# Designing a minibinder against a Dulem virus 194 protein

The target is the nonstructural protein of Dulem virus 194.

Target sequence: MSNLYVFRDTVSGNTGDVFQAANDAVMRRSCTRSLASASPEIAHDTVVLCIGTLEFDVDNVPIVRSSPPRIALSGSSPDVDLVRDQLMREANRYLFNDGGVDDEA

Starting binder sequence: GRRVRVREVREEVETPDGTVLVAAIRRRRDPDGRDTYAVLARRVEGGRPYPFFVPADDADDMEPFIAFLRARFPLLADLVERVFDRVRRL

In silico complex, binder last:
Amino acid sequence: MSNLYVFRDTVSGNTGDVFQAANDAVMRRSCTRSLASASPEIAHDTVVLCIGTLEFDVDNVPIVRSSPPRIALSGSSPDVDLVRDQLMREANRYLFNDGGVDDEA
Amino acid sequence: GRRVRVREVREEVETPDGTVLVAAIRRRRDPDGRDTYAVLARRVEGGRPYPFFVPADDADDMEPFIAFLRARFPLLADLVERVFDRVRRL
């Protein structure tokens, strides 16, 4: 069984693709990085909603159970802001430092 | 000495309303064969670009990011997805 999520722009009401994760903790780890990749203005107007679950019956047929949408992560969370600062430092490292160094040079 | 191999795909698209979308994804392959990705994506409209940067350790880490873009910038999501598909094939 896994949870079903969407990103939602709280201003326009637009939603993205449905995706799944085993639980909120797994979802938050991935989605915090996605939200942190955006400017504070964009992230602060974005939430992740849990909209239901996916489970499989005895014949391995997928069953979607809807639930009332609940906010599972907010782009205005302080954790998103902290990760953003880390990502900006990593961006300089990953995008502009592409030279690898093995143990012997 | 051995070096990390880097491949990059970059595309730009102008939308009908004059907005320019840019996606560049750099795939870094270490000597062990593991891939990591760095995504630079941006949307230029009226002089307000913001580059997105997301490091990802595999393709599954990219799914939430593309879903995020689909909610906020759907045309940029389409471009990032296409660039990601191309860079993975290199």
């Amino acid at each position: 069984m896994s949870n079903l999520y969407v990103f939602r722009d709280t201003v326009s009401g637009n939603t993205g693709d449905v995706f799944q994760a085993a639980n909120d903790a797994v979802m938050r780890r991935s989605c915090t990085r996605s939200l942190a990749s955006a400017s504070p203005e964009i992230a602060h107007d974005t939430v992740v909603l849990c909209i239901g679950t996916l489970e499989f019956d005895v014949d391995n047929v997928p069953i979607v159970r809807s639930s009332p949408p609940r906010i599972a992560l907010s782009g205005s969370s302080p954790d998103v802001d902290l990760v953003r600062d880390q990502l900006m430092r990593e961006a300089n490292r990953y995008l502009f430092n592409d030279g690898g160094v093995d143990d012997e040079a | 000495g051995r070096r990390v191999r880097v491949r990059e795909v970059r595309e730009e698209v102008e939308t009908p309303d004059g907005t320019v979308l840019v996606a560049a994804i750099r795939r870094r392959r270490d000597p062990d064969g593991r891939d990591t990705y760095a995504v630079l994506a941006r949307r230029v409209e009226g002089g307000r670009p913001y580059p997105f940067f997301v490091p990802a350790d595999d393709a599954d880490d990219m799914e939430p990011f593309i879903a995020f873009l689909r909610a906020r910038f759907p045309l940029l999501a389409d471009l990032v997805e296409r660039v990601f598909d191309r860079v993975r094939r290199l």

All structures and outcomes here are computed predictions, untested by experiment.

## Isoleucine in place of Val6

What does isoleucine in place of Val6, in the binder's first strand, do?

Result: Predicted binding is about the same. Neither side chain keeps a steady hold on the target. The binder shifts and its Arg26 gains a hydrogen bond to the backbone of target Tyr94, but the starting design remains the parent.

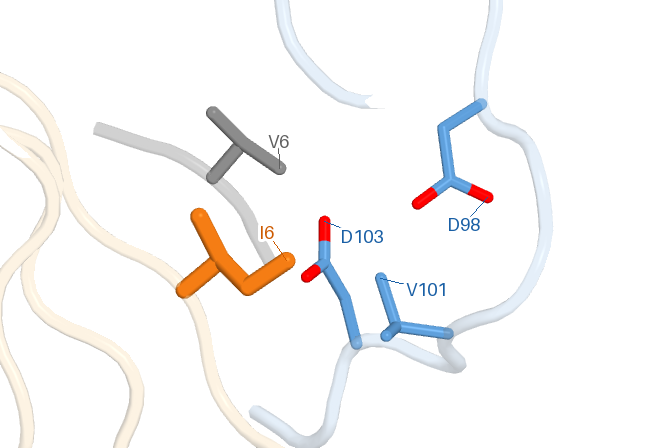
Isoleucine (orange) in place of binder Val6 (gray), with target Asp98, Val101 and Asp103 (blue). These views use one predicted model apiece and draw its polar contacts as dashes; the text counts only contacts that most of the models share.

## Leucine in place of Pro55, serine in place of Ala67

How does the binder fare with leucine in place of Pro55 in its fourth strand and serine in place of Ala67 in its first helix?

Result: It is predicted to bind more tightly and becomes the parent. Leucine gives up proline's contact and backbone hydrogen bond with target Arg33, keeps Leu87 and reaches Glu90 and Tyr94. Serine loses alanine's contact with target Phe7 but hydrogen-bonds to the backbone of Asp17.

The binder also shifts: its Phe53 forms a backbone-to-backbone hydrogen bond with target Ser37, its Arg48 gains a salt bridge to target Glu41, and its Arg72 loses one to target Asp9. Neither change can be credited alone.

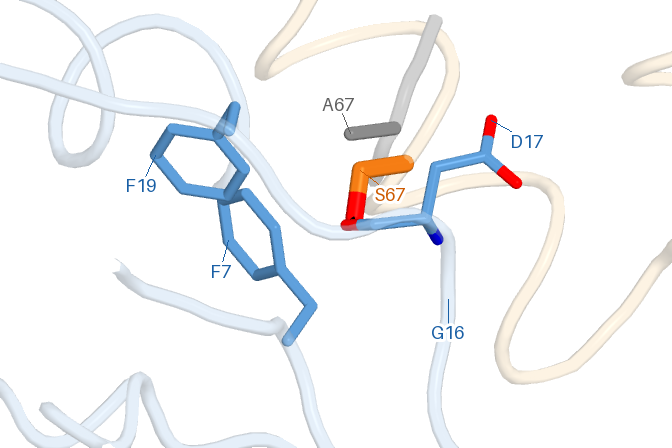
Serine in place of binder Ala67, with target Phe7, Gly16, Asp17 and Phe19.

## Phenylalanine in place of Val54

What follows from phenylalanine in place of Val54, in the binder's fourth strand?

Result: Predicted affinity is higher, and this variant becomes the parent. Valine meets only target Arg33, whereas phenylalanine also lies against Ser34 and Ser37. The broad ring probably helps by covering more of this target helix.

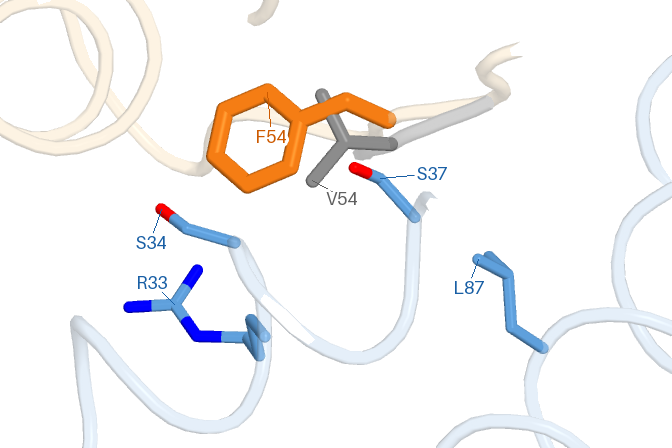
Phenylalanine in place of binder Val54, with target Arg33, Ser34, Ser37 and Leu87.

## Aspartate in place of Arg28, threonine in place of Phe68

What happens with aspartate in place of Arg28 in the binder's second strand and threonine in place of Phe68 in its first helix?

Result: Predicted binding is far weaker, so the parent stays. The variant cannot be placed reliably on the target, leaving its contacts unknown. In the parent, Arg28 forms a salt bridge with target Asp98, and Phe68 nestles among target Phe7, Ser34, Leu35, Ala38, Ile42 and Thr46. Aspartate may repel the acidic partner, and threonine may underfill this largely nonpolar pocket.

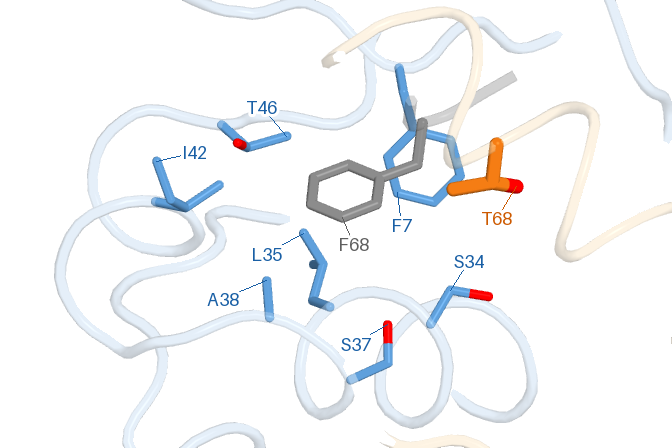
Threonine in place of binder Phe68, with target Phe7, Leu35, Ala38 and Ile42.

## Lysine in place of Arg3, asparagine in place of Ser67

How does the binder respond to lysine in place of Arg3 in a loop and asparagine in place of Ser67 in the first helix?

Result: The variant markedly underperforms in silico and is dropped. Arginine only grazes target Asp102 and Glu104, and lysine finds no lasting partner. Asparagine touches target Phe7 but loses serine's contact with Phe19 and hydrogen bond to the Asp17 backbone. Binder Glu63, Pro64 and Phe65 lose contacts too, suggesting that the larger side chain unseats the helix, though the changes are not tested separately.

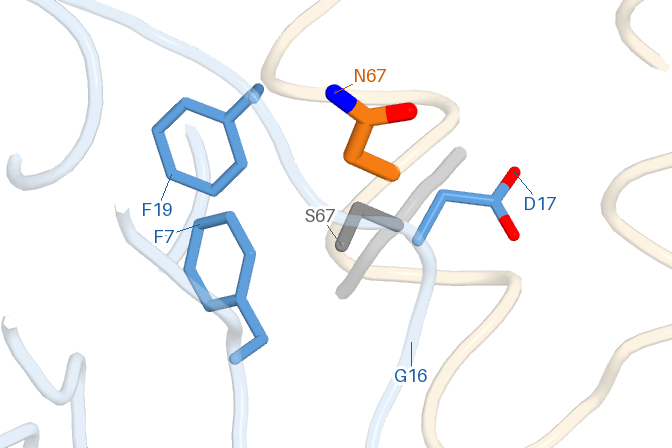
Asparagine in place of binder Ser67, with target Phe7, Asp17 and Phe19.

## Arginine in place of Leu40

Does arginine in place of Leu40, in the binder's third strand, matter?

Result: Predicted affinity hardly moves, and the parent is kept. Leucine has no consistent contact in the parent, while arginine reaches target Leu95. Meanwhile, binder Phe53 leaves target Leu87 and binder Arg72 loses its salt bridge with target Asp45.

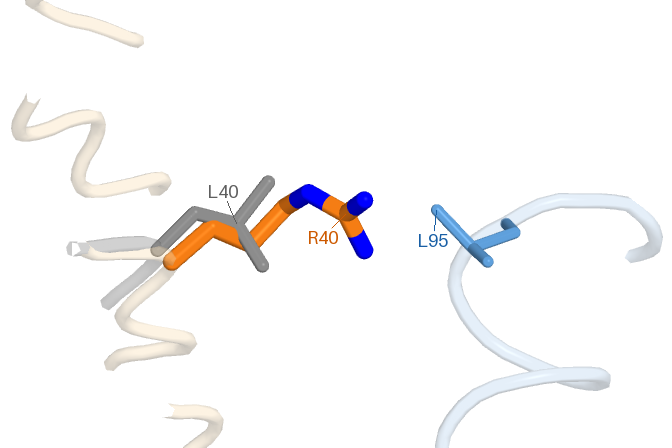
Arginine in place of binder Leu40, with target Leu95.

## Serine in place of Phe52

What is the effect of serine in place of Phe52, in the binder's fourth strand?

Result: This variant is predicted to bind much more weakly and is set aside. Phenylalanine rests against target Ala38, while serine merely brushes Ser37 and Ala38. The small polar side chain probably leaves nonpolar surface uncovered, and a new contact between binder Phe53 and target Leu95 does not compensate.

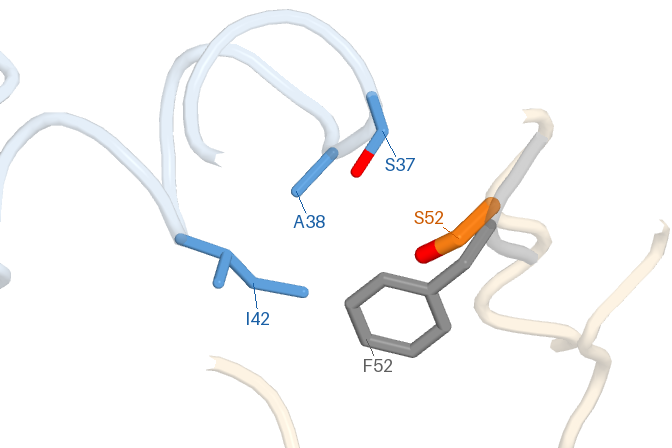
Serine in place of binder Phe52, with target Ser37, Ala38 and Ile42.

## Valine in place of Phe53

What about valine in place of Phe53, the next residue along that binder strand?

Result: Predicted binding is similar, so the parent stands. Valine touches target Met88 instead of Leu87 and Ala91, and the backbone hydrogen bond to Ser37 survives. Such a bond needs no aromatic ring, which may explain the tolerance.

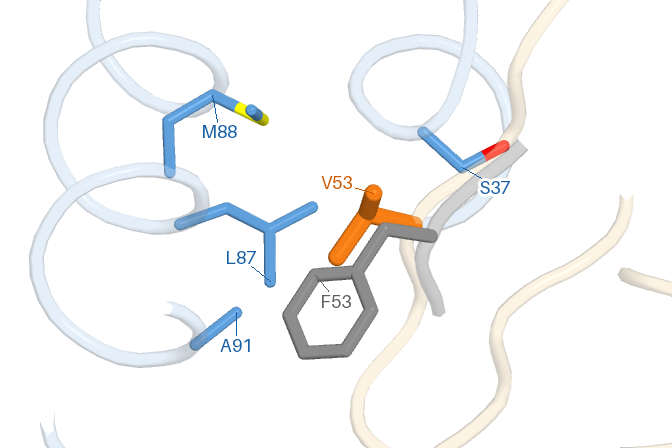
Valine in place of binder Phe53, with target Ser37, Leu87, Met88 and Ala91.

## Isoleucine in place of Pro64

How does isoleucine in place of Pro64, in the binder's first helix, compare?

Result: The variant roughly matches the parent in silico and is not adopted. Isoleucine keeps proline's contact with target Phe19 and adds Phe7, while binder Glu63 loses touch with target Phe19. Either nonpolar side chain seems to suit this aromatic patch.

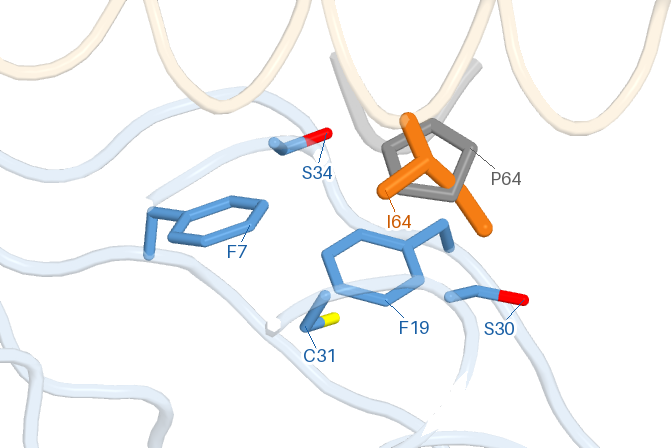
Isoleucine in place of binder Pro64, with target Phe7, Phe19 and Ser34.

## Valine in place of Phe53, isoleucine in place of Pro64

What if the binder carries both valine in place of Phe53 and isoleucine in place of Pro64?

Result: Predicted affinity stays level, and the parent is retained. Each change repeats its earlier behavior: valine trades target Leu87 and Ala91 for Met88 while holding the Ser37 backbone, and isoleucine adds target Phe7 to Phe19. Combining them reveals no hidden benefit.

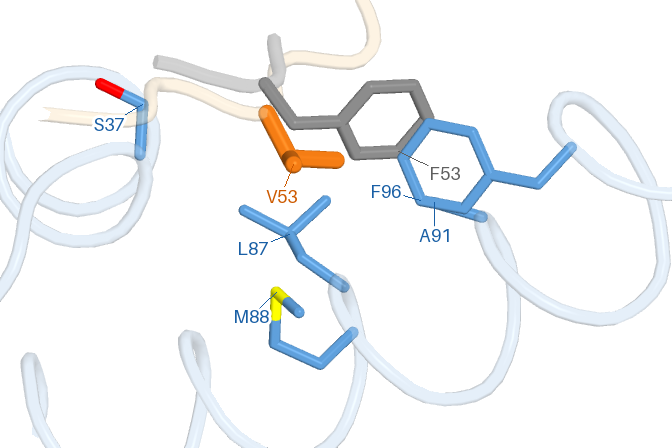
Valine in place of binder Phe53, with target Ser37, Met88 and Phe96.

## Lysine in place of Arg7, arginine in place of Leu40

What comes of lysine in place of Arg7 in the binder's first strand, together with arginine in place of Leu40 in its third?

Result: There is little difference in predicted binding, and neither change is kept. Neither position engages the target steadily, before or after. The earlier contact between binder Arg40 and target Leu95 does not recur, suggesting it is marginal.

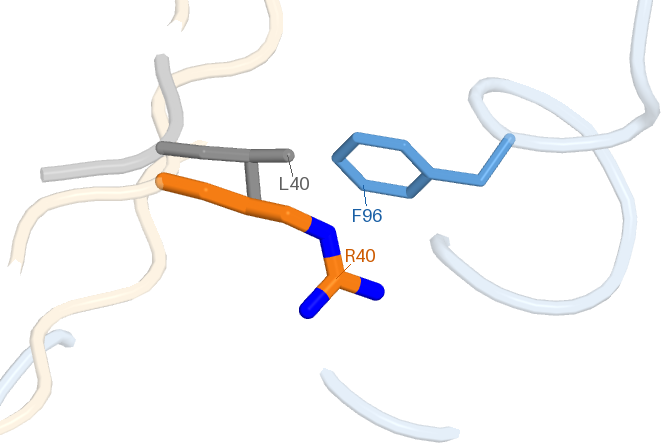
Arginine in place of binder Leu40, with target Phe96.

## Glutamate in place of Asp61

How does glutamate in place of Asp61, in the binder's first helix, perform?

Result: The variant is predicted to bind about as tightly as the parent, which stays. Both acids form a salt bridge with target Arg33, so the pairing appears to accommodate a longer side chain.

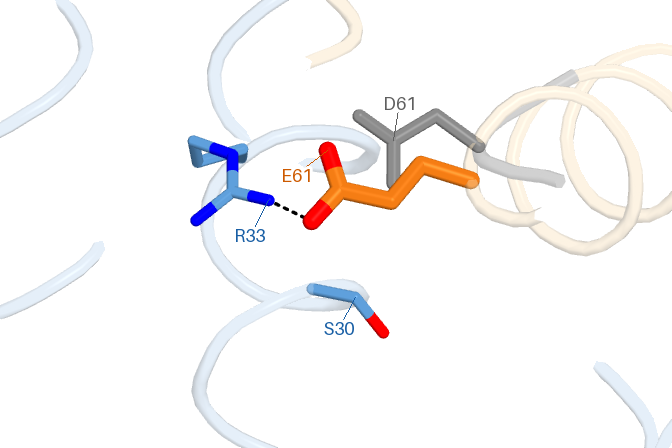
Glutamate in place of binder Asp61, with target Ser30 and Arg33.

## Threonine in place of Asp61, glycine in place of Pro64

What do threonine in place of Asp61 and glycine in place of Pro64 do in that same binder helix?

Result: Predicted affinity is far lower, and the pair is discarded. The salt bridge to target Arg33 dwindles to a faint touch, and binder Asp57 loses its bridge to that arginine too. Glycine gives up target Phe19 and only skims Ser34. Lost charge pairing, lost nonpolar contact and glycine's flexibility could each contribute; the replacements tolerated earlier preserve the acid at 61 and nonpolar bulk at 64.

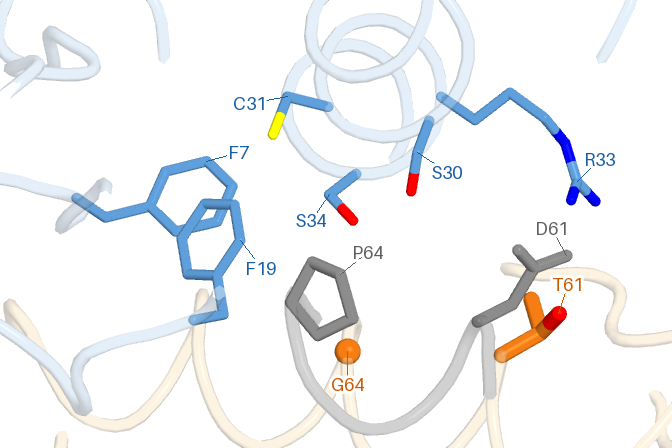
Threonine in place of binder Asp61 and glycine in place of Pro64, with target Phe19, Arg33 and Ser34.

## Valine in place of Phe68, isoleucine in place of Ala71

How does the binder fare with valine in place of Phe68 and isoleucine in place of Ala71, both in its first helix?

Result: It falls far behind the parent in predicted binding and is not kept. No dependable model of the complex emerges, so only the old contacts offer clues. Valine may be too small for the pocket around target Leu35 and Ile42, while isoleucine may crowd the spot where alanine meets target Phe7 and Thr15.

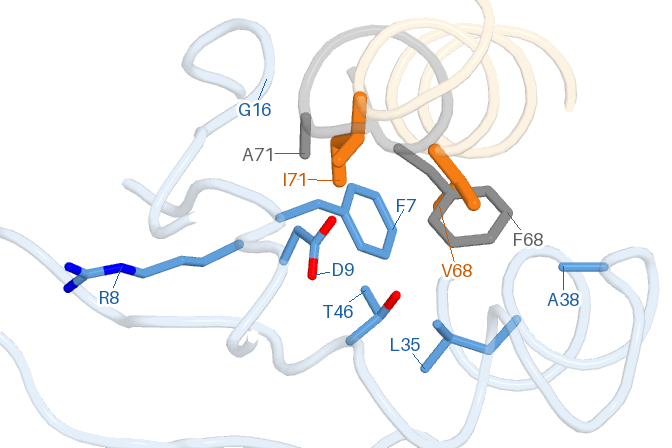
Valine in place of binder Phe68 and isoleucine in place of Ala71, with target Phe7, Leu35 and Thr46.

## Phenylalanine in place of Ala38, leucine in place of Arg72

What happens with phenylalanine in place of Ala38 in the binder's third strand and leucine in place of Arg72 in its first helix?

Result: Predicted binding is essentially unchanged, and the parent remains. Alanine scarcely reaches target Tyr94, whereas phenylalanine lies against Ala91, Tyr94 and Leu95. Leucine keeps target Ile42 and touches Asp9 but cannot make arginine's salt bridge to Asp45. Binder Leu55 and Phe73 also lose contacts, so gains and losses may cancel.

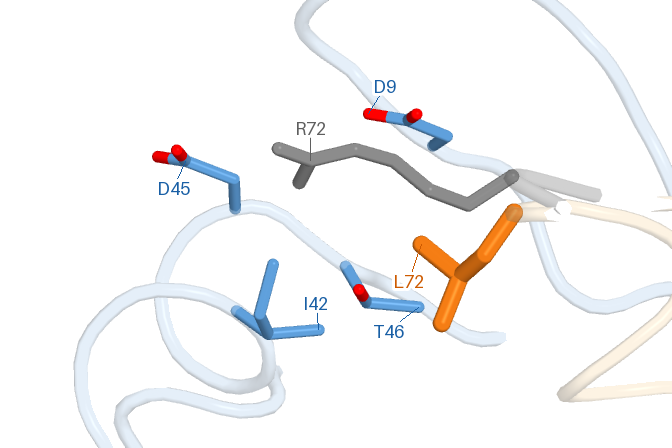
Leucine in place of binder Arg72, with target Asp9, Ile42 and Asp45.

## Asparagine in place of Arg2

Does asparagine in place of Arg2, in the binder's opening loop, make a difference?

Result: The variant performs like the parent in silico and is not carried forward. Neither residue makes lasting contact with the target. The salt bridge from binder Arg72 to target Asp45 disappears, again without evident cost.

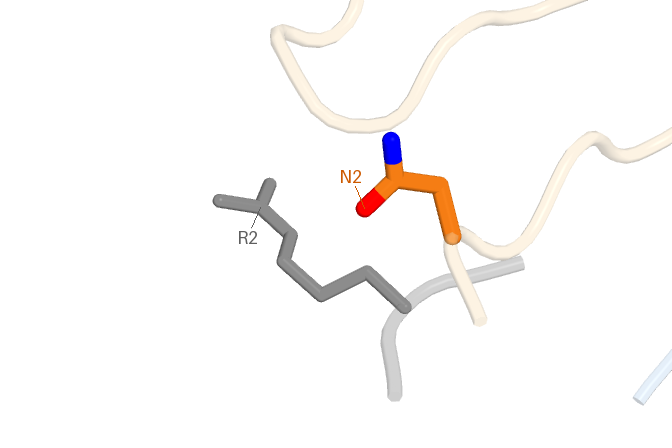
Asparagine in place of binder Arg2, with the parent overlaid on the new pose and no target residue near enough to draw.

## Tyrosine in place of Arg48 and Arg70

What follows from tyrosine in place of both Arg48, in the binder's fourth strand, and Arg70, in its first helix?

Result: Predicted binding is weaker, so the parent is kept. The arginines form salt bridges with target Glu41 and Asp17, respectively. Binder Tyr48 has no steady partner, and Tyr70 only brushes target Thr15, Gly16 and Asp17. Losing positive charge opposite these acids is a likely cause, though each position's share is unknown.

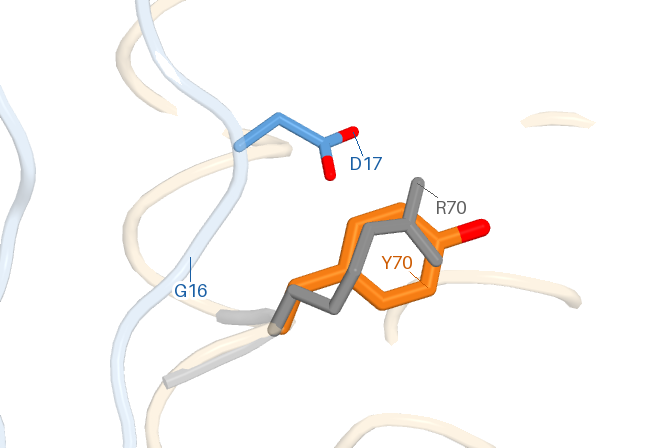
Tyrosine in place of binder Arg70, with target Gly16 and Asp17.

## The final design and what the target wants

The best design carries phenylalanine in place of Val54, leucine in place of Pro55 and serine in place of Ala67. Its predicted binding is far stronger than the starting design's, and its interface is modelled with confidence.

Final binder sequence: GRRVRVREVREEVETPDGTVLVAAIRRRRDPDGRDTYAVLARRVEGGRPYPFFFLADDADDMEPFISFLRARFPLLADLVERVFDRVRRL

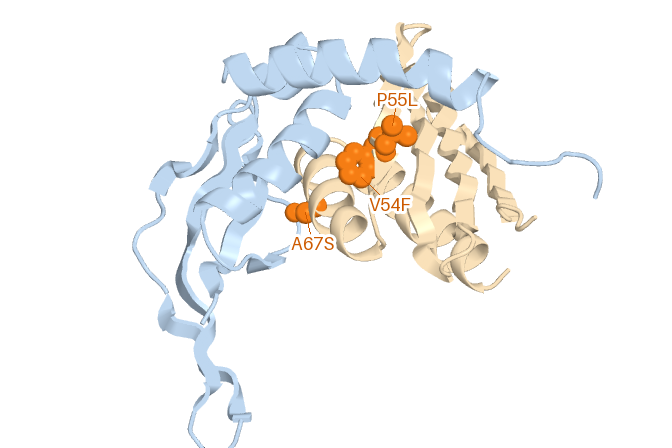
The final complex, with the target pale blue, the binder pale orange and side chains that differ from the start as orange spheres.

The predictions favor an interface carried by the binder's fourth strand and first helix. On the strand, they favor large nonpolar rings at 52 and 54, covering the target helix from Arg33 and the adjacent Ala38. Binder position 53 bonds through its backbone to target Ser37 and accepts phenylalanine or valine. Leucine at 55 is supported only together with serine at 67.

On the binder's helix, they favor an acid at 61 facing target Arg33, proline or isoleucine at 64 against target Phe19, and a small hydrogen-bonding residue at 67 beside target Asp17. Binder Phe68 fills the nonpolar pocket with little Ala71 nearby, while arginines at 28, 48 and 70 meet target acids. Much of this evidence comes from paired changes, so individual requirements are inferred.

The predictions argue against shrinking binder Phe52 and, less certainly, against shrinking Phe68, enlarging 67 or 71, putting glycine at 64, or removing the charges at 28, 48, 61 and 70. Extra contacts alone, as at binder positions 40 and 64, do not ensure higher predicted affinity.